Reshaping a minibinder for a Streptomyces PAS domain protein

The target, a PAS domain-containing protein from Streptomyces (possibly one domain of it): NEELETTNEELQSGNEELETMNEEMRIRSEELDEVRSFLEGVMSSVAAGVVVLDGDMRVKSWNRGAVELWGLRADEVLNETYFGLDFGLPVEELRPIVQKCLDSGRRTAQIGVSAVSRIGRPIVCNVICSPFDGHNGGVVLLMEEASDDAG

The starting design, a 65-residue minibinder: SMEELKEEAEREFEEFKEIAEIILKNLNLDDEGREFFRELLRPASEKMSKIGEEMEEEIEEKKRQ

In silico complex, binder last:
Amino acid sequence: NEELETTNEELQSGNEELETMNEEMRIRSEELDEVRSFLEGVMSSVAAGVVVLDGDMRVKSWNRGAVELWGLRADEVLNETYFGLDFGLPVEELRPIVQKCLDSGRRTAQIGVSAVSRIGRPIVCNVICSPFDGHNGGVVLLMEEASDDAG
Amino acid sequence: SMEELKEEAEREFEEFKEIAEIILKNLNLDDEGREFFRELLRPASEKMSKIGEEMEEEIEEKKRQ
């Protein structure tokens, strides 16, 4: 009857509106994913290792420089606890530095840490830890192999 | 919702800008490397601003309906 037809038309119109809203959300999500991918590329444009840890010390970012230094791929380490990772940098030596950075809210002085590169070569790794005001707090670790130019 | 997506994206981009400033201030990049890094950041910032404006317009249009 007429009432049933009107109700069905309203349901169909509502369903079409929901489909349109879902499509708009999907389009915007895809655009945002493109920006995220681009920004990951920006992080990978530097030769230095850049590692971002959240407030629970889980790896939030691990750039190409970190892959080249240590040999662990980003997909192996993302969301893992940083201090549980096993690679050529003695991460337990960094724990007090990271804690001092978090407690003070200030960048640490650069320190040299004896380490082993992905290819097994003994190196000194210069590390800077800087606070990062993300959602849960955290730090950025900047890592470079020390050079003879010391200057 | 569109509002939540926009807020999350803006927060993520602000966090990235902070990380980029940390990189620029603390790594010993030469002038060419600094310019390259800066030239990568500018189009990302412009694209995010445009996406945010479009999302805001969509949010406001739905409020009027």
């Amino acid at each position: 009857n007429e009432e049933l037809e009107t109700t069905n038309e309203e349901l169909q119109s509502g369903n079409e509106e929901l489909e349109t809203m879902n499509e708009e959300m999907r389009i915007r999500s895809e655009e945002l994913d493109e920006v995220r991918s681009f920004l990951e590329g920006v992080m990978s444009s530097v030769a230095a290792g850049v590692v971002v840890l959240d407030g629970d010390m889980r790896v939030k970012s691990w750039n190409r420089g970190a892959v080249e230094l240590w040999g662990l791929r980003a997909d192996e380490v993302l969301n893992e606890t940083y201090f549980g990772l096993d690679f050529g940098l003695p991460v337990e030596e960094l724990r007090p530095i990271v804690q001092k950075c978090l407690d003070s809210g200030r960048r640490t002085a650069q320190i040299g840490v004896s380490a082993v590169s992905r290819i097994g070569r003994p190196i000194v790794c210069n590390v800077i830890c800087s606070p990062f005001d993300g959602h849960n707090g955290g730090v950025v670790l900047l890592m470079e192999e020390a050079s003879d130019d010391a200057g | 919702s569109m509002e939540e997506l926009k807020e999350e994206a803006e927060r993520e981009f602000e966090e990235f800008k902070e990380i980029a400033e940390i990189i620029l201030k603390n790594l010993n990049l030469d002038d060419e490397g600094r310019e390259f890094f800066r030239e990568l950041l500018r189009p990302a910032s412009e694209k995010m601003s445009k996406i945010g404006e479009e999302m805001e317009e969509e949010i406001e249009e739905k409020k009027r309906q």

The binder's two helices lie along a helical stretch of the target, running from the charged Glu24, Arg28 and Glu31 to the hydrophobic Leu32, Val35, Phe38, Leu39, Val42 and Met43. The site continues across target strands bearing Val50, Val52, Phe132, Val140 and Leu142 to a loop spanning Asp133 to His135. Every structure and outcome here is a computed prediction, and none comes from an assay.

Each step makes replacements in the incumbent, the best binder so far, and is judged against it.

Step 1. What happens when the starting design takes Ser1Phe and Glu54Gln? Result: computed binding goes down, and the starting design remains the incumbent. Phe1 makes fuller contact with the target's Met25 than serine does, but Gln54 trades a salt bridge to the target's Arg28 for a hydrogen bond, and binder Leu5 loses touch with that arginine. Either replacement could be responsible.

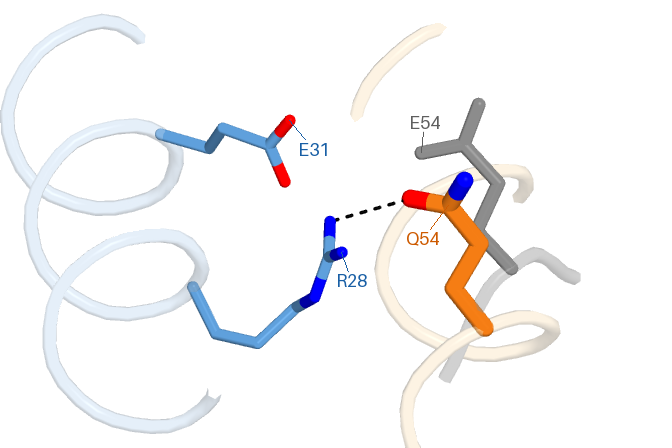
Glu54Gln beside target Arg28 and Glu31, with the old side chain gray, the new one orange and target residues blue. Dashes in these pictures mark polar contacts in a single prediction; the text follows the consensus of the predictions, so the two can differ.

Step 2. How does Glu54Lys fare? Result: the modelled interface improves, and this becomes the incumbent. Position 54, on the second helix, lies near opposite charges on the target. Glutamate pairs with Arg28 but sits close to Glu31; lysine pairs with Glu31 and still rests against Arg28, despite their like charges. The exchange may pay because binder Glu58 already supplies a partner for Arg28.

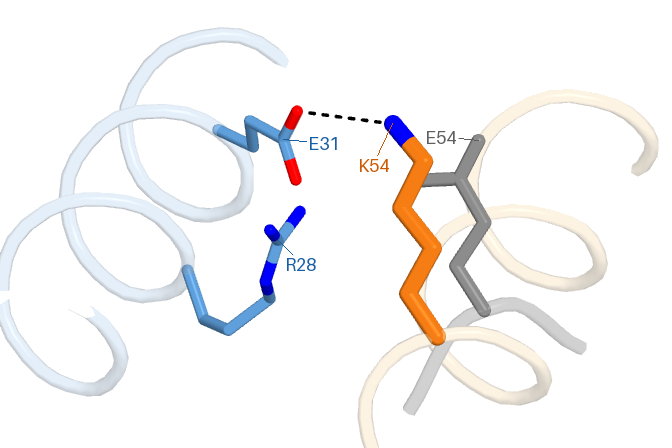
Glu54Lys with target Arg28 and Glu31.

Step 3. What do Phe16Ser and Lys47Met do together? Result: the variant scores far below the incumbent and is dropped. On the first helix, Phe16 covers the target's Leu39, Val42 and Met43, whereas serine only grazes Leu39. Met47 stays against the target's Val35 but gives up the salt bridge to Glu34. Uncovering a hydrophobic patch is a plausible cause, though the two effects are not separated.

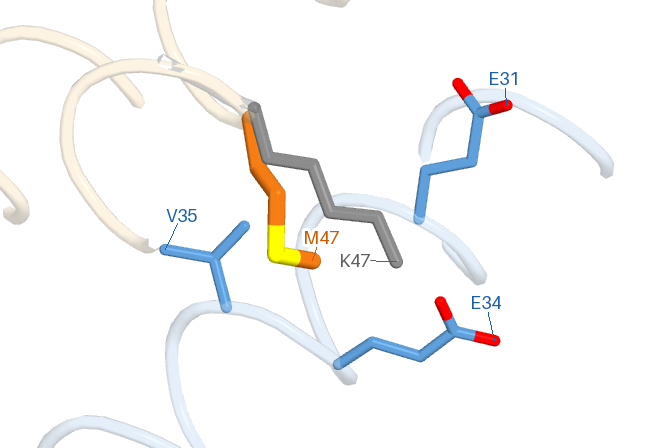
Lys47Met with target Glu31, Glu34 and Val35.

Step 4. And Met2Glu, at the start of the first helix? Result: it is expected to reduce affinity, so Met2 stays. Methionine lies across the target's Glu24, Met25 and Arg28. Glutamate loses that packing and brings a negative charge near Glu24, while binder Leu5 parts from Met25. Even this charged end of the site seems to reward a nonpolar side chain.

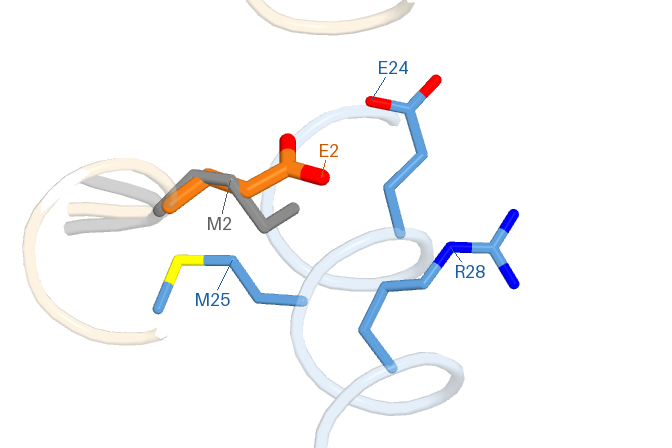
Met2Glu with target Glu24, Met25 and Arg28.

Step 5. What follows from Leu5Phe, Phe16Thr and Leu40Asn? Result: the set is computed to be unfavorable and is not kept. Phe5 adds the target's Arg28 and Ser29 to leucine's contacts, and Asn40 remains against Phe38 and Val42, although it is polar. Thr16 retains Leu39 but no longer reaches Val42 or Met43. A smaller residue at 16 again accompanies a loss, without proving its cause.

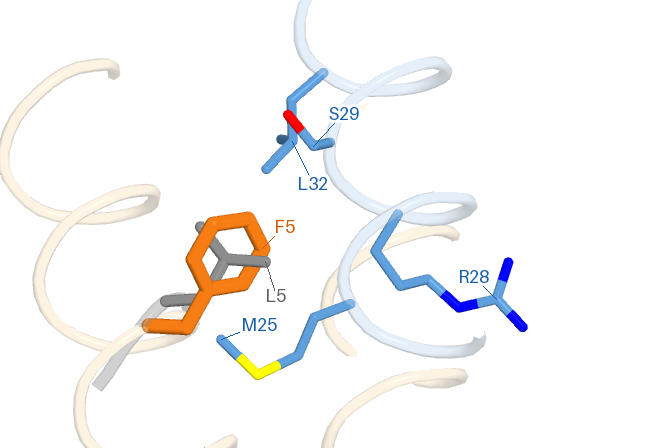
Leu5Phe with target Met25, Arg28, Ser29 and Leu32.

Step 6. What is the effect of Ile19Val? Result: computed binding is essentially unchanged, and the incumbent stands. Valine is one carbon shorter, yet still meets the target's Met43, Val52 and Phe132, where helix and strands come together. This hydrophobic pocket appears to accept either branched side chain.

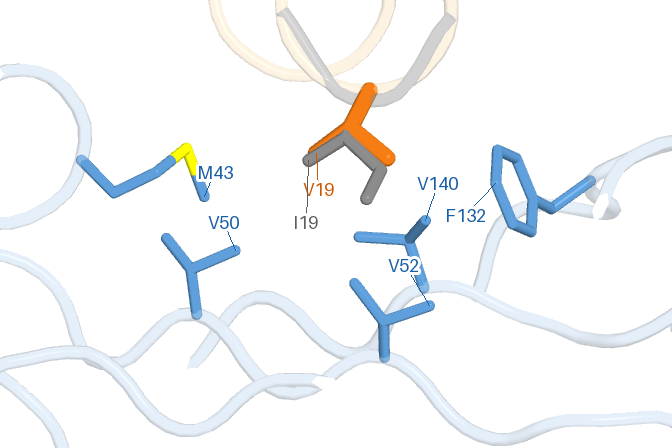
Ile19Val with target Met43, Val50, Val52, Phe132 and Val140.

Step 7. How about Leu40Val, on the second helix? Result: it scores level with the incumbent, which keeps Leu40. Both residues lie against the target's Phe38 and Val42, so the extra reach of leucine seems to add little here.

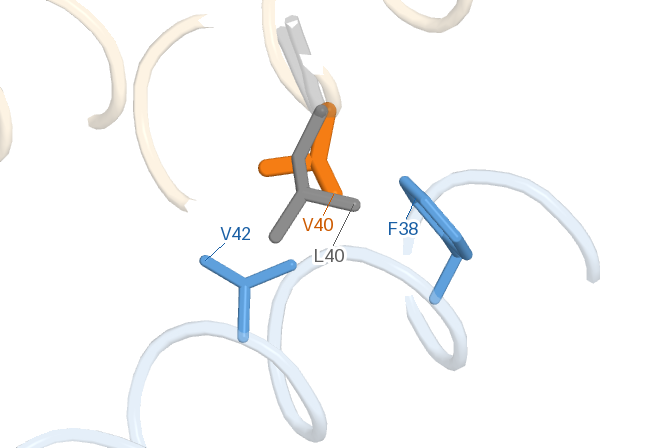
Leu40Val with target Phe38 and Val42.

Step 8. What comes of Ile19Phe with Ile23Trp? Result: the modelled interface deteriorates sharply, and both are discarded. The variant cannot be placed reliably on the target, so its contacts are unknown. In the incumbent, these isoleucines sit a helical turn apart, against the target's Met43, Val46, Val50, Val52 and Phe132. Two aromatic rings may simply need more room than this surface offers.

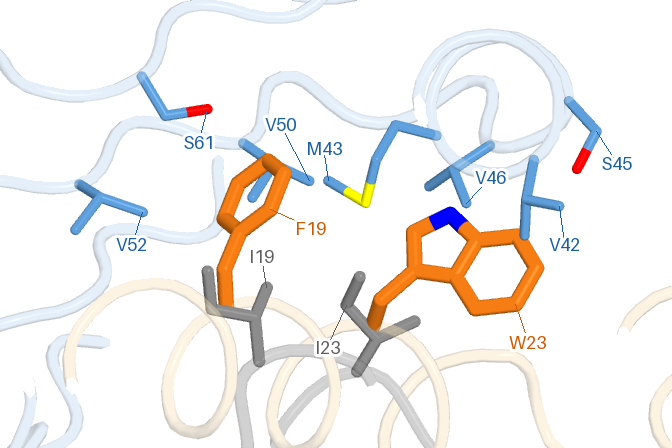
Ile23Trp and Ile19Phe laid onto the earlier design's pose, with target Val42, Met43, Ser45, Val46, Val50, Val52 and Ser61.

Step 9. Where do Glu15Ala and Lys17Met lead? Result: computed binding goes up, and both enter the incumbent. Ala15 keeps contact with the target's Phe132 but gives up Gly134 and a hydrogen bond to the His135 backbone. Binder Glu18 gains a hydrogen bond to the Gly134 backbone, while position 17 has no lasting target contact before or after. Removing a negative charge near the target's Asp133 may help, and both new residues suit helices, but neither is tested alone.

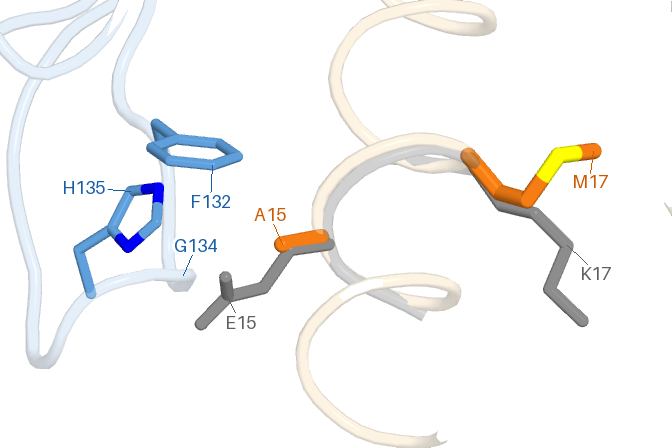
Glu15Ala and Lys17Met, with target Phe132, Gly134 and His135.

Step 10. What if Phe16Ser is paired with Leu27Ala? Result: a large fall in affinity is predicted, and the pair is rejected. Ser16 loses the target's Met43 and only brushes Val35 and Leu39. In the loop between the binder's helices, Ala27 meets the target's Val46 in place of Ala48, Leu142 and Glu144. The whole binder shifts, perhaps because two hydrophobic supports shrink at once.

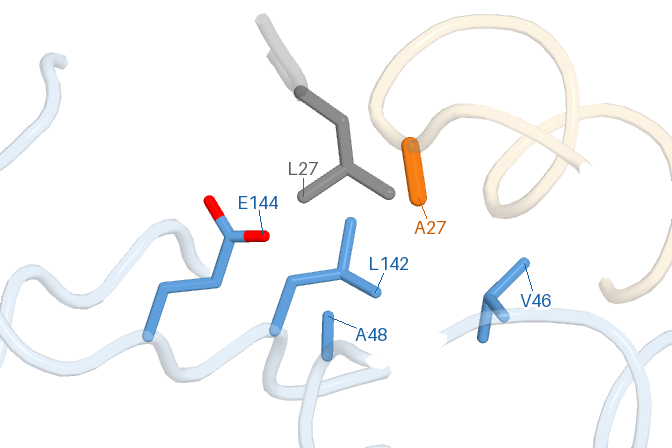
Leu27Ala with target Val46, Ala48, Leu142 and Glu144.

Step 11. How do Phe13Val and Leu40Ile compare with the incumbent? Result: they score far below it and are left behind. Val13 lacks the contact that phenylalanine makes with the target's Leu39, while Ile40 touches both Phe38 and Val42. Since position 40 tolerates valine in step 7, the missing ring at 13 is the likelier cause, and it may also support the binder's own core.

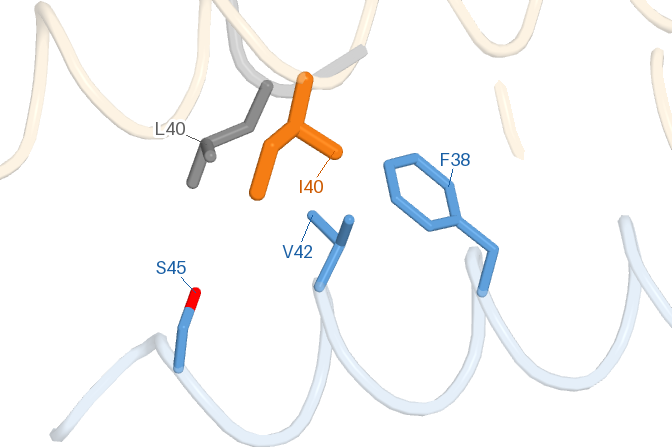
Leu40Ile with target Phe38, Val42 and Ser45.

Step 12. What does Ile51Lys bring? Result: computed binding goes down steeply, so Ile51 is retained. Isoleucine sits on the second helix against the target's Glu31 and Leu32. Lysine might seem a natural partner for Glu31, but it forms no stable target contact, and binder Leu5, Leu27 and Leu40 lose contacts too. Ile51 appears to be a hydrophobic anchor that helps seat the whole binder.

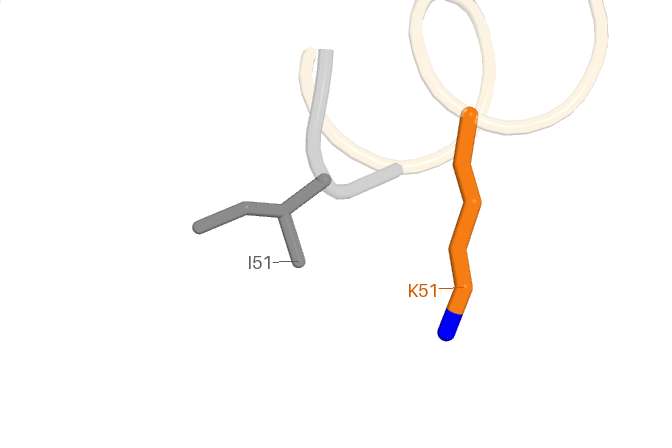
Ile51Lys, with the old binder laid onto the new pose and no target residue near enough to draw.

Step 13. What about Leu5Trp, Ile51Asp and Glu58Asn? Result: the combination is computed to be strongly unfavorable and goes no further. No dependable binding arrangement emerges, so only the old contacts offer clues. Leu5 and Ile51 both touch the target's Leu32, and Glu58 pairs with Arg28. Aspartate at 51 would put a charge beside Leu32 and the like-charged Glu31, though tryptophan's bulk or the lost salt bridge could also contribute.

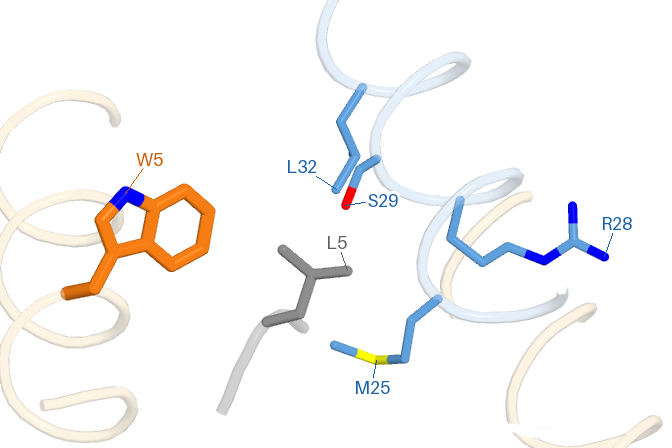
Leu5Trp laid onto the earlier design's pose, with target Met25, Arg28, Ser29 and Leu32.

Step 14. How does the binder respond to Leu5Gln, Leu40Val and Met48Gln? Result: the modelled interface deteriorates greatly, and the incumbent is unchanged. Leu5 and Met48 meet the target's Leu32 from different helices, whereas both glutamines only skim it. Binder Lys54 also loses its salt bridge to Glu31. Val40 keeps contact with the target's Val42 and was neutral alone, which points toward the polar replacements around Leu32.

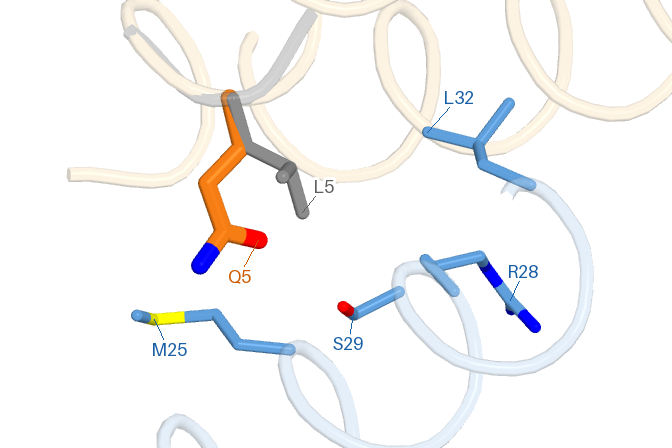
Leu5Gln with target Met25, Arg28, Ser29 and Leu32.

Step 15. What is the outcome of Ile19Val, Pro43Ile and Lys47Met? Result: together they are expected to enhance affinity, and all three join the incumbent. Val19 touches the target's Met43 and Val140 as well as Val52 and Phe132. Ile43 reaches the target's Phe38, which proline does not, and Met47 exchanges the Glu34 salt bridge for contact with that same ring while keeping Val35. Ile19Val was neutral alone, so better cover of Phe38, or a more regular helix without proline, may explain the gain. Met47's presence here also strengthens the suspicion against Ser16 in step 3.

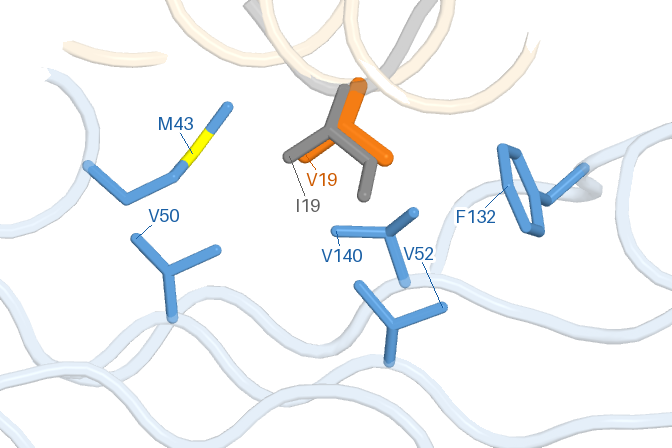
Ile19Val with target Met43, Val50, Val52, Phe132 and Val140.

Step 16. What does Glu39Gln do? Result: computed binding holds about steady, and Glu39 stays. Neither side chain at this second-helix position engages the target consistently, so removing the charge presumably alters little at the interface.

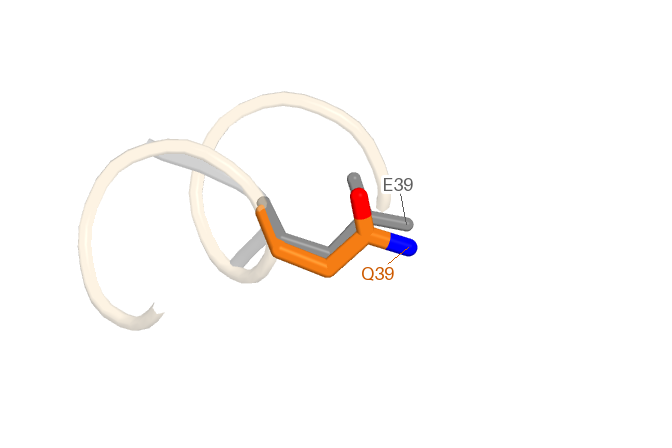
Glu39Gln, with no target residue close enough to be shown.

Step 17. And Glu12Leu with Leu27Glu? Result: the variant scores far below the incumbent and is set aside. Its position on the target is too uncertain to read contacts from. Leucine cannot reproduce Glu12's salt bridge to the target's Arg36, and glutamate at 27 would put a charge among the target's Val46, Ala48 and Leu142, near Glu144. Either could be costly.

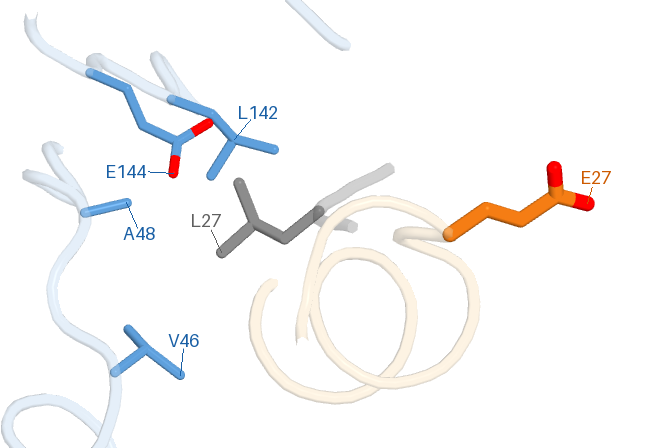
Leu27Glu laid onto the earlier design's pose, with target Val46, Ala48, Leu142 and Glu144.

Step 18. What results from Glu8Ala, Leu27Ala and Glu58Thr? Result: predicted affinity is about the same, and the incumbent stays. Position 8 has no regular target partner either way. Ala27 keeps only faint contact with the target's Leu142 and Glu144, but the backbone of binder Asn28 gains a hydrogen bond to Glu144. Thr58 loses the Arg28 salt bridge, yet touches the target's Met21 and turns a like-charge approach to Glu24 into a hydrogen bond. Gains and losses may cancel, and alanine's acceptability at 27 again points to Ser16 in step 10.

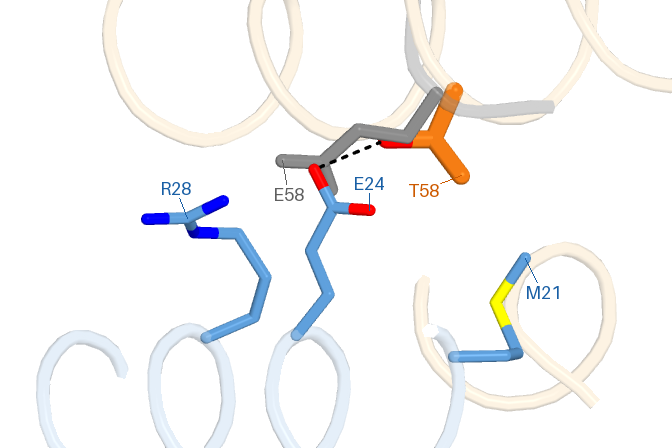
Glu58Thr with target Met21, Glu24 and Arg28.

The best design overall comes from step 15 and carries Glu15Ala, Lys17Met, Ile19Val, Pro43Ile, Lys47Met and Glu54Lys. Its computed binding is far above that of the starting design, and its interface is modelled with confidence.

The final sequence: SMEELKEEAEREFEAFMEVAEIILKNLNLDDEGREFFRELLRIASEMMSKIGEKMEEEIEEKKRQ

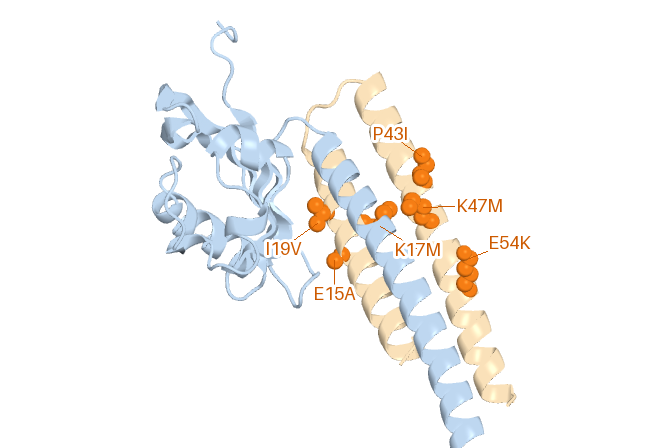
The whole final complex, with the target pale blue, the binder pale orange and side chains that differ from the start as orange spheres.

What does this target want from a binder? The predictions chiefly favor continuous hydrophobic cover of its helix. Binder Met2 covers the target's Met25; Leu5, Met48 and Ile51 surround Leu32; and the rings of Phe13 and Phe16 meet Leu39, with Phe16 extending to Val42 and Met43. Nonpolar residues at binder positions 43 and 47 are favored beside the target's Phe38. Toward the strands, branched aliphatic residues suit 19 and 23, while 27 accepts leucine or, with accompanying replacements, alanine. Position 40 takes leucine or valine.

Among the charges, the predictions favor lysine at binder position 54 facing the target's Glu31, and the best design retains Glu12 opposite Arg36. Alanine at 15, by the target's Phe132, is favored in combination with methionine at 17.

The models argue most directly against glutamate at binder position 2 and lysine at 51. Combined replacements also warn against small residues at 13 or 16, paired aromatics at 19 and 23, glutamines at 5 and 48, and a negative charge at 27 or 51.